Side-chain changes in a minibinder against the Helicobacter ATP synthase epsilon chain

Target, the epsilon chain: MENLTLSIVTPYGSIYNGEVKYVVIPGSEGEFGVFPGHCNLLSLLKVGVIEFENLEGNKGLVAINWGHAQISDTDVNIIADGAVAIAGNTESEIVAAISDAKTLLKEASDDSALFGMVVSRVESDYKNFIK

Starting binder: MSPEQERHNRERQEMSGELKRLTVEGQRLYAADPDSAAYKRVLRQWRALSARLDRHIERYARMQ

The predicted pose of the binder on its target:
């Protein structure tokens, strides 16, 4: 059974590094999924959310402003200008992460409709967790 | 593979490799002093190279 090693970094720090079953990334023409065995590709990433599932089945979300992904059969290496993982051990940490993600996304996009849709997805994915 | 496609692939690999090196350097400088002139210079270089790579990727897609 194959897996993917997902790495998400910025010039100020590592945001995520771990094994995942798949990752969905915000490509230039829309979101697309990457699974083990994907061909080699270098893709431009637009403002949006990276979604992945770790080997334990837990969902992960990382908001990014822009960047690019280097994809191979076993690795997805994402380098972004800015990124915020929606994660934490407490409700207040997760709420803070969502707030930081909203700020990043708001600063990254002049398209208010696109911004609204991306922000809504982040809040929808984590509303039940927080509330 | 055509000579043009080979040159394009080589240039992408070179820019991607340099971008990874700038990312590592940026992380080191940020950890030491996020307000340093050195960090700000590397971040500017990083952003400029990333913009070049984005244009290069887009150009390759249009060749398809």
């Amino acid at each position: 059974m194959e897996n993917l090693t997902l790495s998400i970094v910025t010039p100020y720090g590592s945001i995520y590094n771990g094994e995942v079953k798949y990752v969905v990334i915000p490509g230039s023409e829309g979101e697309f999924g990457v699974f083990p065995g994907h061909c080699n590709l270098l893709s431009l990433l637009k403002v949006g959310v990276i979604e992945f599932e770790n080997l334990e089945g837990n969902k992960g979300l990382v908001a990014i402003n822009w960047g690019h992904a280097q994809i191979s059969d076993t690795d997805v290496n994402i380098i972004a200008d800015g990124a915020v993982a929606i994660a934490g051990n407490t409700e207040s940490e997760i709420v803070a992460a969502i707030s930081d993600a909203k700020t990043l996304l708001k600063e990254a996009s002049d398209d208010s409709a696109l911004f609204g849709m991306v922000v809504s997805r982040v809040e929808s994915d984590y509303k039940n967790f927080i509330k | 593979m055509s000579p043009e496609q080979e040159r394009h692939n080589r240039e992408r690999q070179e820019m991607s490799g340099e971008l990874k090196r700038l990312t590592v350097e940026g992380q080191r400088l940020y950890a030491a002093d996020p307000d340093s002139a050195a960090y700000k210079r590397v971040l500017r270089q990083w952003r400029a190279l990333s913009a070049r790579l984005d244009r290069h990727i887009e150009r390759y897609a249009r060749m398809q």

The site comprised target strands bearing V9, L42, L44, H68, Q70 and I79, together with loop residues P11, Y12, W66 and D81. The 64-residue binder laid two helices across this largely nonpolar surface. All structures were computed, and effects on binding were estimated from the modelled interfaces rather than measured. Each variant was made from and compared with the baseline, the best design up to that point.

1. The first variant changed W to I at position 46, in the binder's second helix, where tryptophan lay against target P11, W66, I79, A80 and D81. The change was predicted to be deleterious. No reliable binding pose emerged, probably because isoleucine could not cover the patch spanned by the broad indole ring.

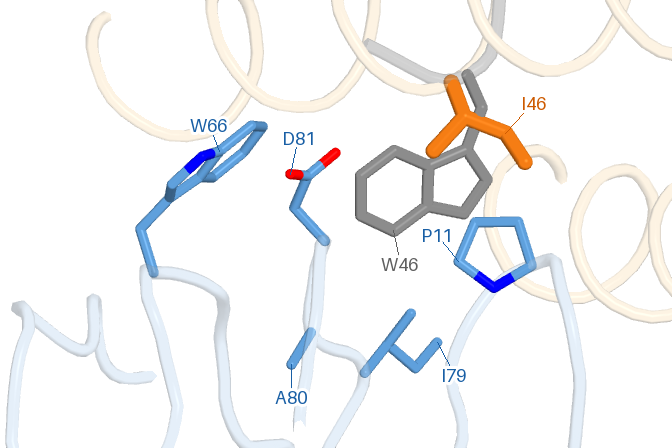
W (gray) to I (orange) at position 46, overlaid on the baseline pose, with target P11, W66, I79, A80 and D81 in blue. Each close-up shows one of several predicted models, with close polar atoms joined by dashes; the text counts only contacts that most of the models share.

2. In the first helix, L to K at position 19 replaced a leucine resting on target H68. This too was predicted to be deleterious, and the binder could not be placed with confidence. A charged amine may have been costly to shelter at the interface.

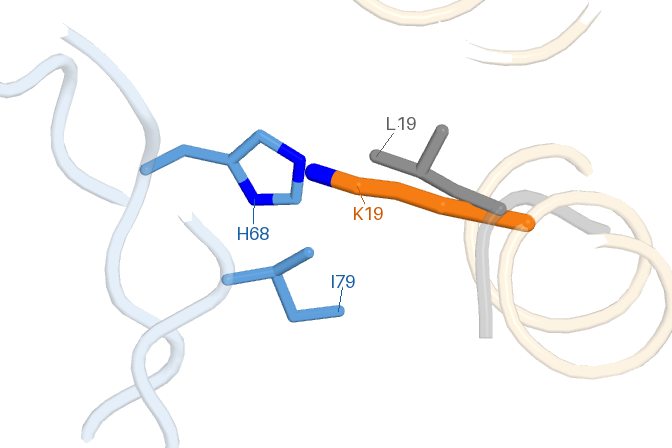
L to K at position 19, overlaid on the baseline pose, with target H68 and I79.

3. Changing K to Q at position 20 replaced a first-helix lysine hydrogen-bonded to target Q70. The predicted effect was beneficial, and the variant became the baseline. Glutamine lay against target I79 instead, suggesting that a shorter, uncharged side chain better suited this nonpolar neighbour.

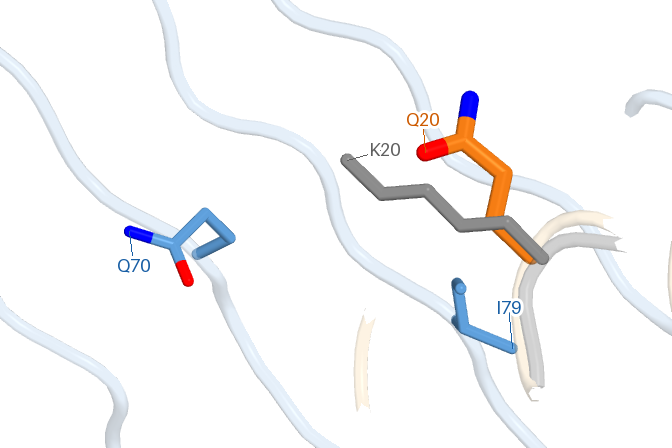
K to Q at position 20, with target Q70 and I79.

4. Q to M at position 27 altered a first-helix residue that hydrogen-bonded to the backbone of target T10 and G13, made a main-chain hydrogen bond with P11, and fitted against P11, Y12 and G13. The change was predicted to be strongly deleterious. No dependable pose remained, plausibly because methionine, though similar in size, lacked the hydrogen-bonding amide.

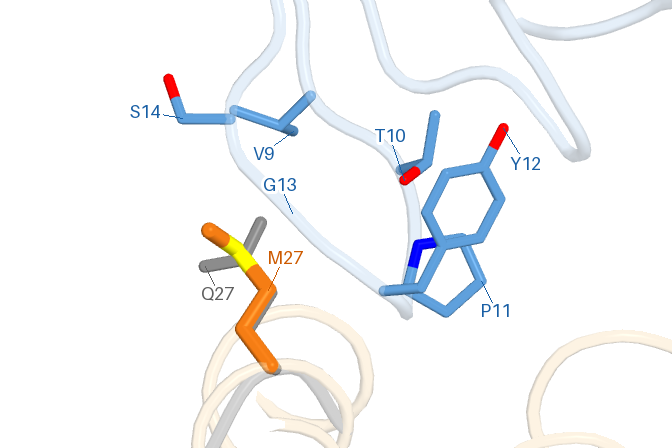
Q to M at position 27, overlaid on the baseline pose, with target V9 through S14.

5. Binder L53, in the second helix, contacted target L42 and H68. L to D at position 53 was predicted to be strongly deleterious and left the pose uncertain. The short, charged aspartate probably lost nonpolar contact and was costly to strip of water.

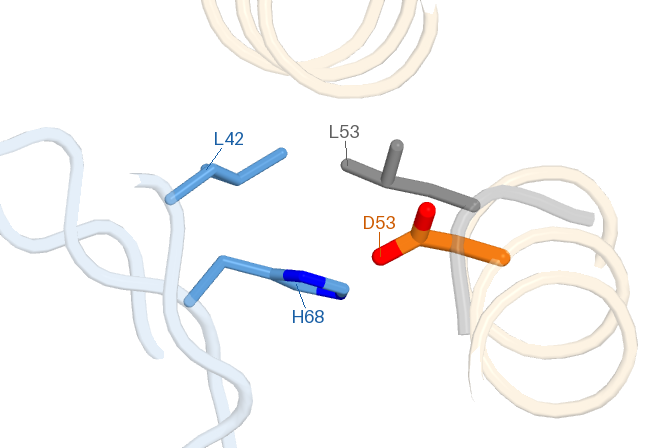
L to D at position 53, with target L42 and H68.

6. L to S at position 43 replaced a second-helix leucine that leaned on target P11. The prediction was strongly deleterious, with no well-defined complex. Small, polar serine presumably left the proline ring poorly covered.

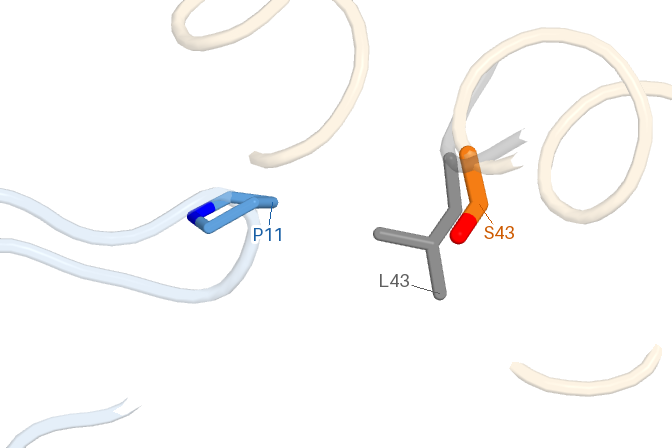
L to S at position 43, with target P11.

7. Binder Y30, in the first helix, met target Y12. Changing Y to I at position 30 was predicted to be highly deleterious. The binder had no trustworthy placement, suggesting that a shorter, branched side chain could not reproduce the contact between aromatic residues.

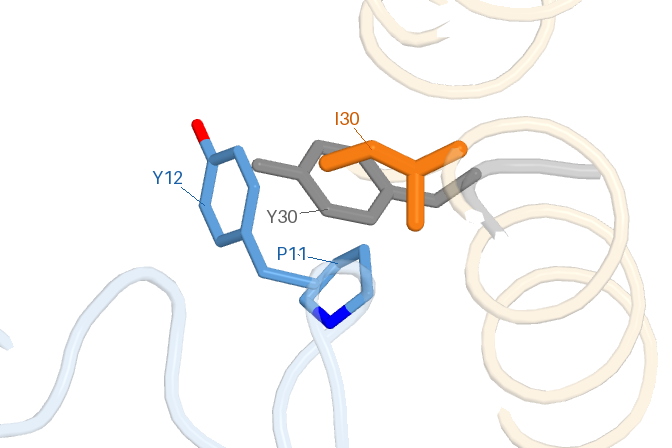
Y to I at position 30, with target P11 and Y12.

8. Q to R at position 27 again replaced the glutamine bonded to the target backbone at T10 and G13. A strongly deleterious effect was predicted, and the pose was unresolved. Although arginine could donate hydrogen bonds, its length and charge probably fitted this turn poorly.

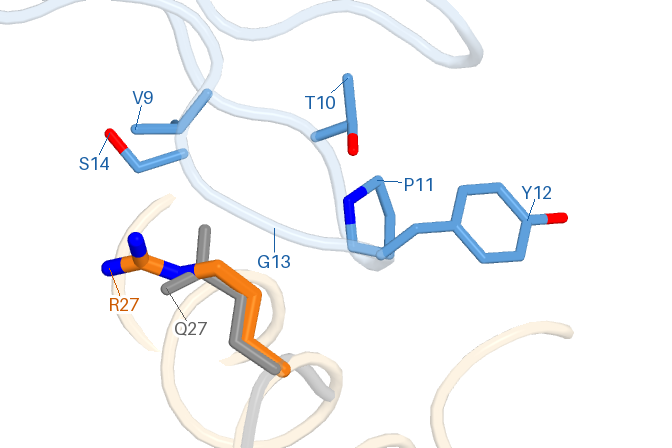
Q to R at position 27, with target V9 through S14.

9. L to A at position 43 put a methyl group where leucine had touched target P11. Like serine, alanine was predicted to be strongly deleterious and gave no reliable pose. Since alanine was nonpolar, lost bulk was the likelier shared cause.

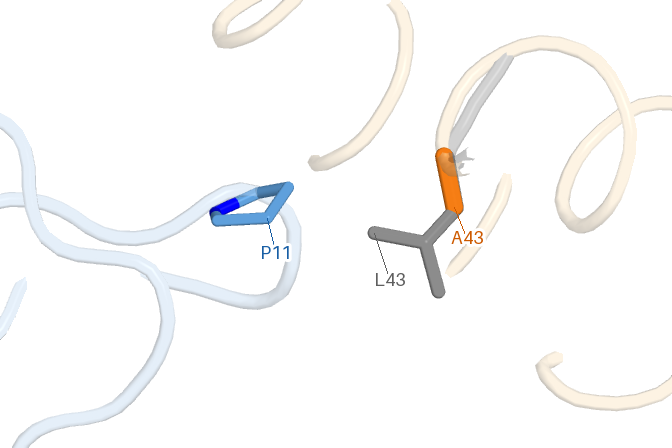
L to A at position 43, overlaid on the baseline pose, with target P11.

10. D to A at position 54 removed a second-helix aspartate that touched target L44 and hydrogen-bonded to H68. The change was predicted to be beneficial and joined Q20 in the baseline. Alanine kept only the L44 contact, and binder L19 lost a contact with target I79. Removing a charge beside leucine may have outweighed these losses.

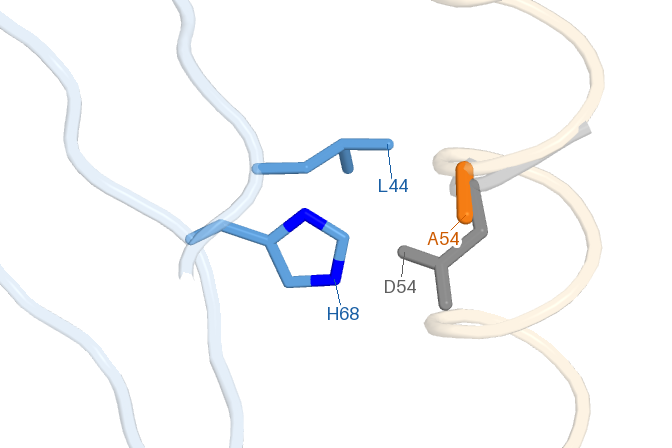
D to A at position 54, with target L44 and H68.

11. Y to F at position 60 took the hydroxyl from a second-helix residue with no persistent target contact. The predicted effect was neutral, and the baseline stood. Phenylalanine made no lasting contact either, so the hydroxyl apparently mattered little.

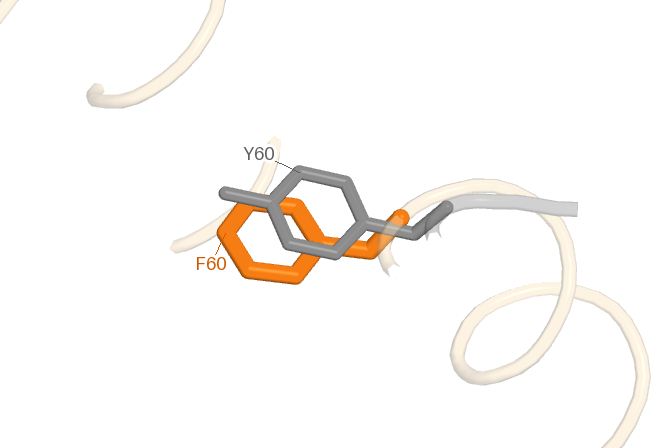
Y to F at position 60, with no target residue near enough to draw.

12. Binder Y39, in the second helix, only grazed target P11 and Y12. Y to K at position 39 was predicted to be strongly deleterious. Lysine made no stable target contact, but so small a loss did not explain the result. The tyrosine may have braced neighbouring binder residues.

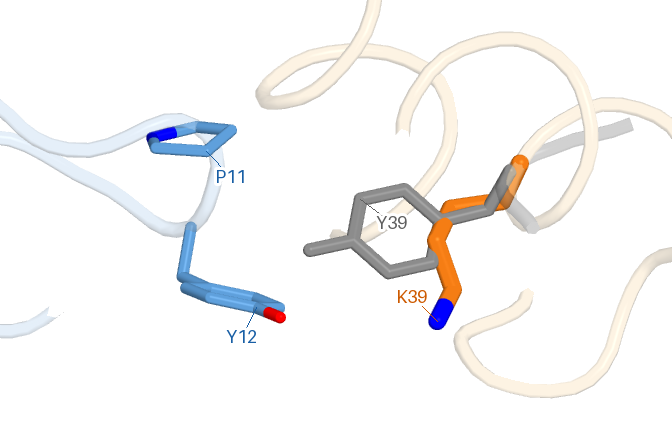
Y to K at position 39, with target P11 and Y12.

13. A to E at position 61 added a charge late in the second helix, where alanine had no consistent target contact. The change was predicted to be neutral and was not retained. Glutamate lay near the like-charged target E29, with any repulsion perhaps softened by solvent.

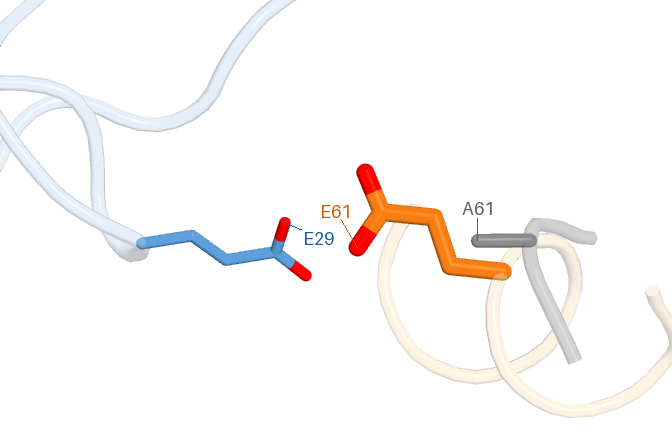
A to E at position 61, with target E29.

14. L to I at position 53 exchanged the leucine on target L42 and H68 for its isomer. The prediction was deleterious. Isoleucine only brushed those residues, although binder L19 regained target I79. Branching nearer the backbone probably spoiled the fit.

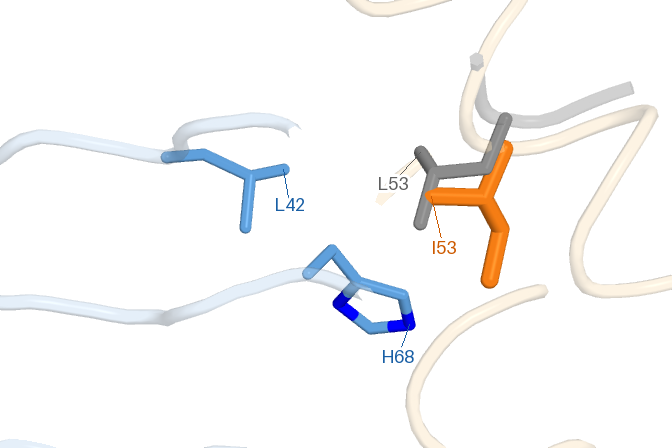
L to I at position 53, with target L42 and H68.

15. Q to I at position 27 placed a branched hydrocarbon where glutamine had bonded to the target backbone and lain along P11, Y12 and G13. It was predicted to be highly deleterious, with no credible pose. Together with methionine and arginine, it suggested a need for both the shape and the amide of glutamine.

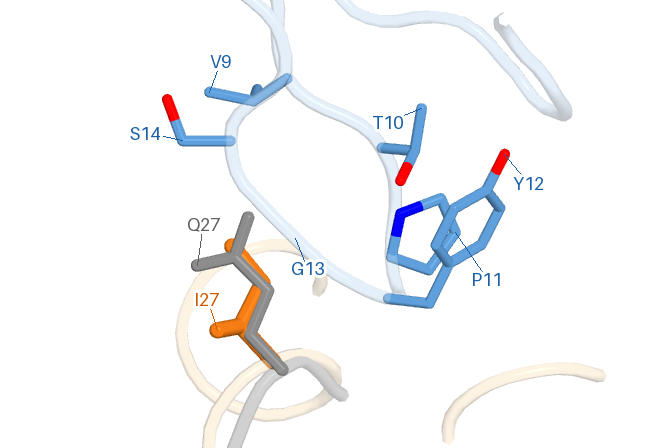
Q to I at position 27, with target V9 through S14.

16. L to E at position 53 substituted an acid for the leucine contacting target L42 and H68. The predicted effect was deleterious. Glutamate touched and hydrogen-bonded to H68 but lost L42. Its longer reach may explain why it cost less than aspartate, yet all three replacements pointed to the value of leucine's close fit against both residues.

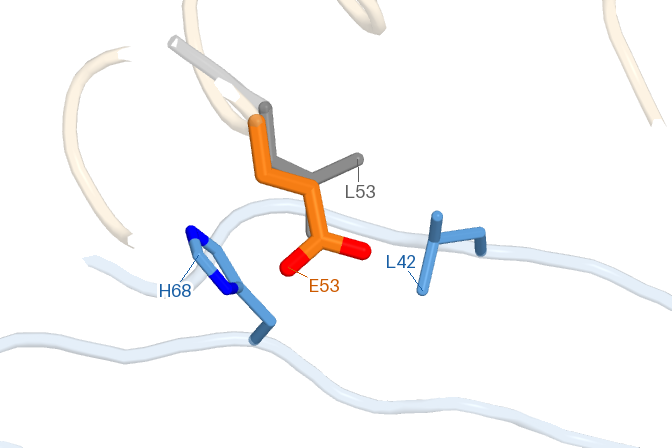
L to E at position 53, with target L42 and H68.

17. S to F at position 16 enlarged a first-helix residue that scarcely reached target Q70. The change was predicted to be strongly beneficial and entered the baseline. Phenylalanine spread across target L42, H68, Q70, N77 and I79, probably filling vacant space over the strands. Binder Q13 gained a hydrogen bond to target Q70, binder Q27 one to the target G13 backbone, and binder L19 a contact with target I79. Binder R47 ceased to touch target W66.

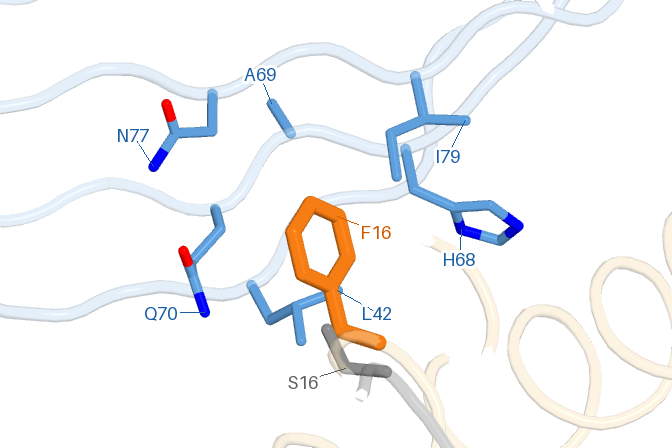
S to F at position 16, with target L42, H68, A69, Q70, N77 and I79.

The best design overall: MSPEQERHNRERQEMFGELQRLTVEGQRLYAADPDSAAYKRVLRQWRALSARLARHIERYARMQ

It combined S to F at position 16, K to Q at position 20 and D to A at position 54. Its interface was modelled with confidence, and its predicted binding was far better than that of the start.

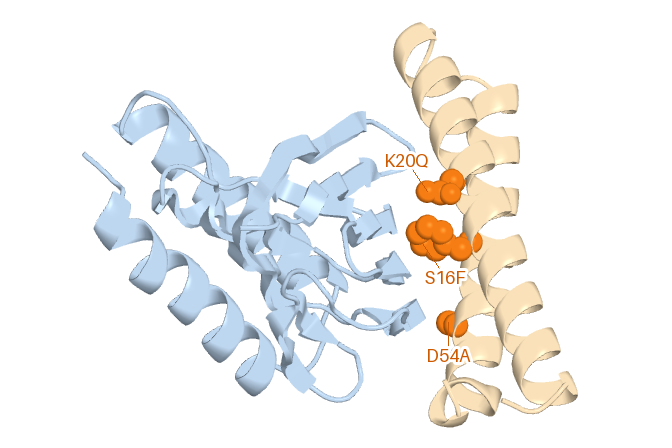
The final complex, with the target pale blue, the binder pale orange and the changed side chains F16, Q20 and A54 as orange spheres.

The predictions favored a binder that covered the target's strands with well-fitted nonpolar side chains: a large aromatic at position 16, leucine at 53 against target L42 and H68, and tryptophan at 46 spanning from target I79 to the loops. Uncharged residues were preferred at 20 and 54, beside target I79 and L44, even at the price of a hydrogen bond. Around the target's P11 and Y12 loop, the models favored glutamine at 27 for backbone hydrogen bonds, leucine's bulk at 43, and tyrosines at 30 and, despite its marginal contact, 39. The changes tried at 60 and 61 mattered little. The predictions argued against smaller residues at 30, 43 or 46, replacement of the amide at 27, lysine at 19 or 39, and an acid or altered branching at 53.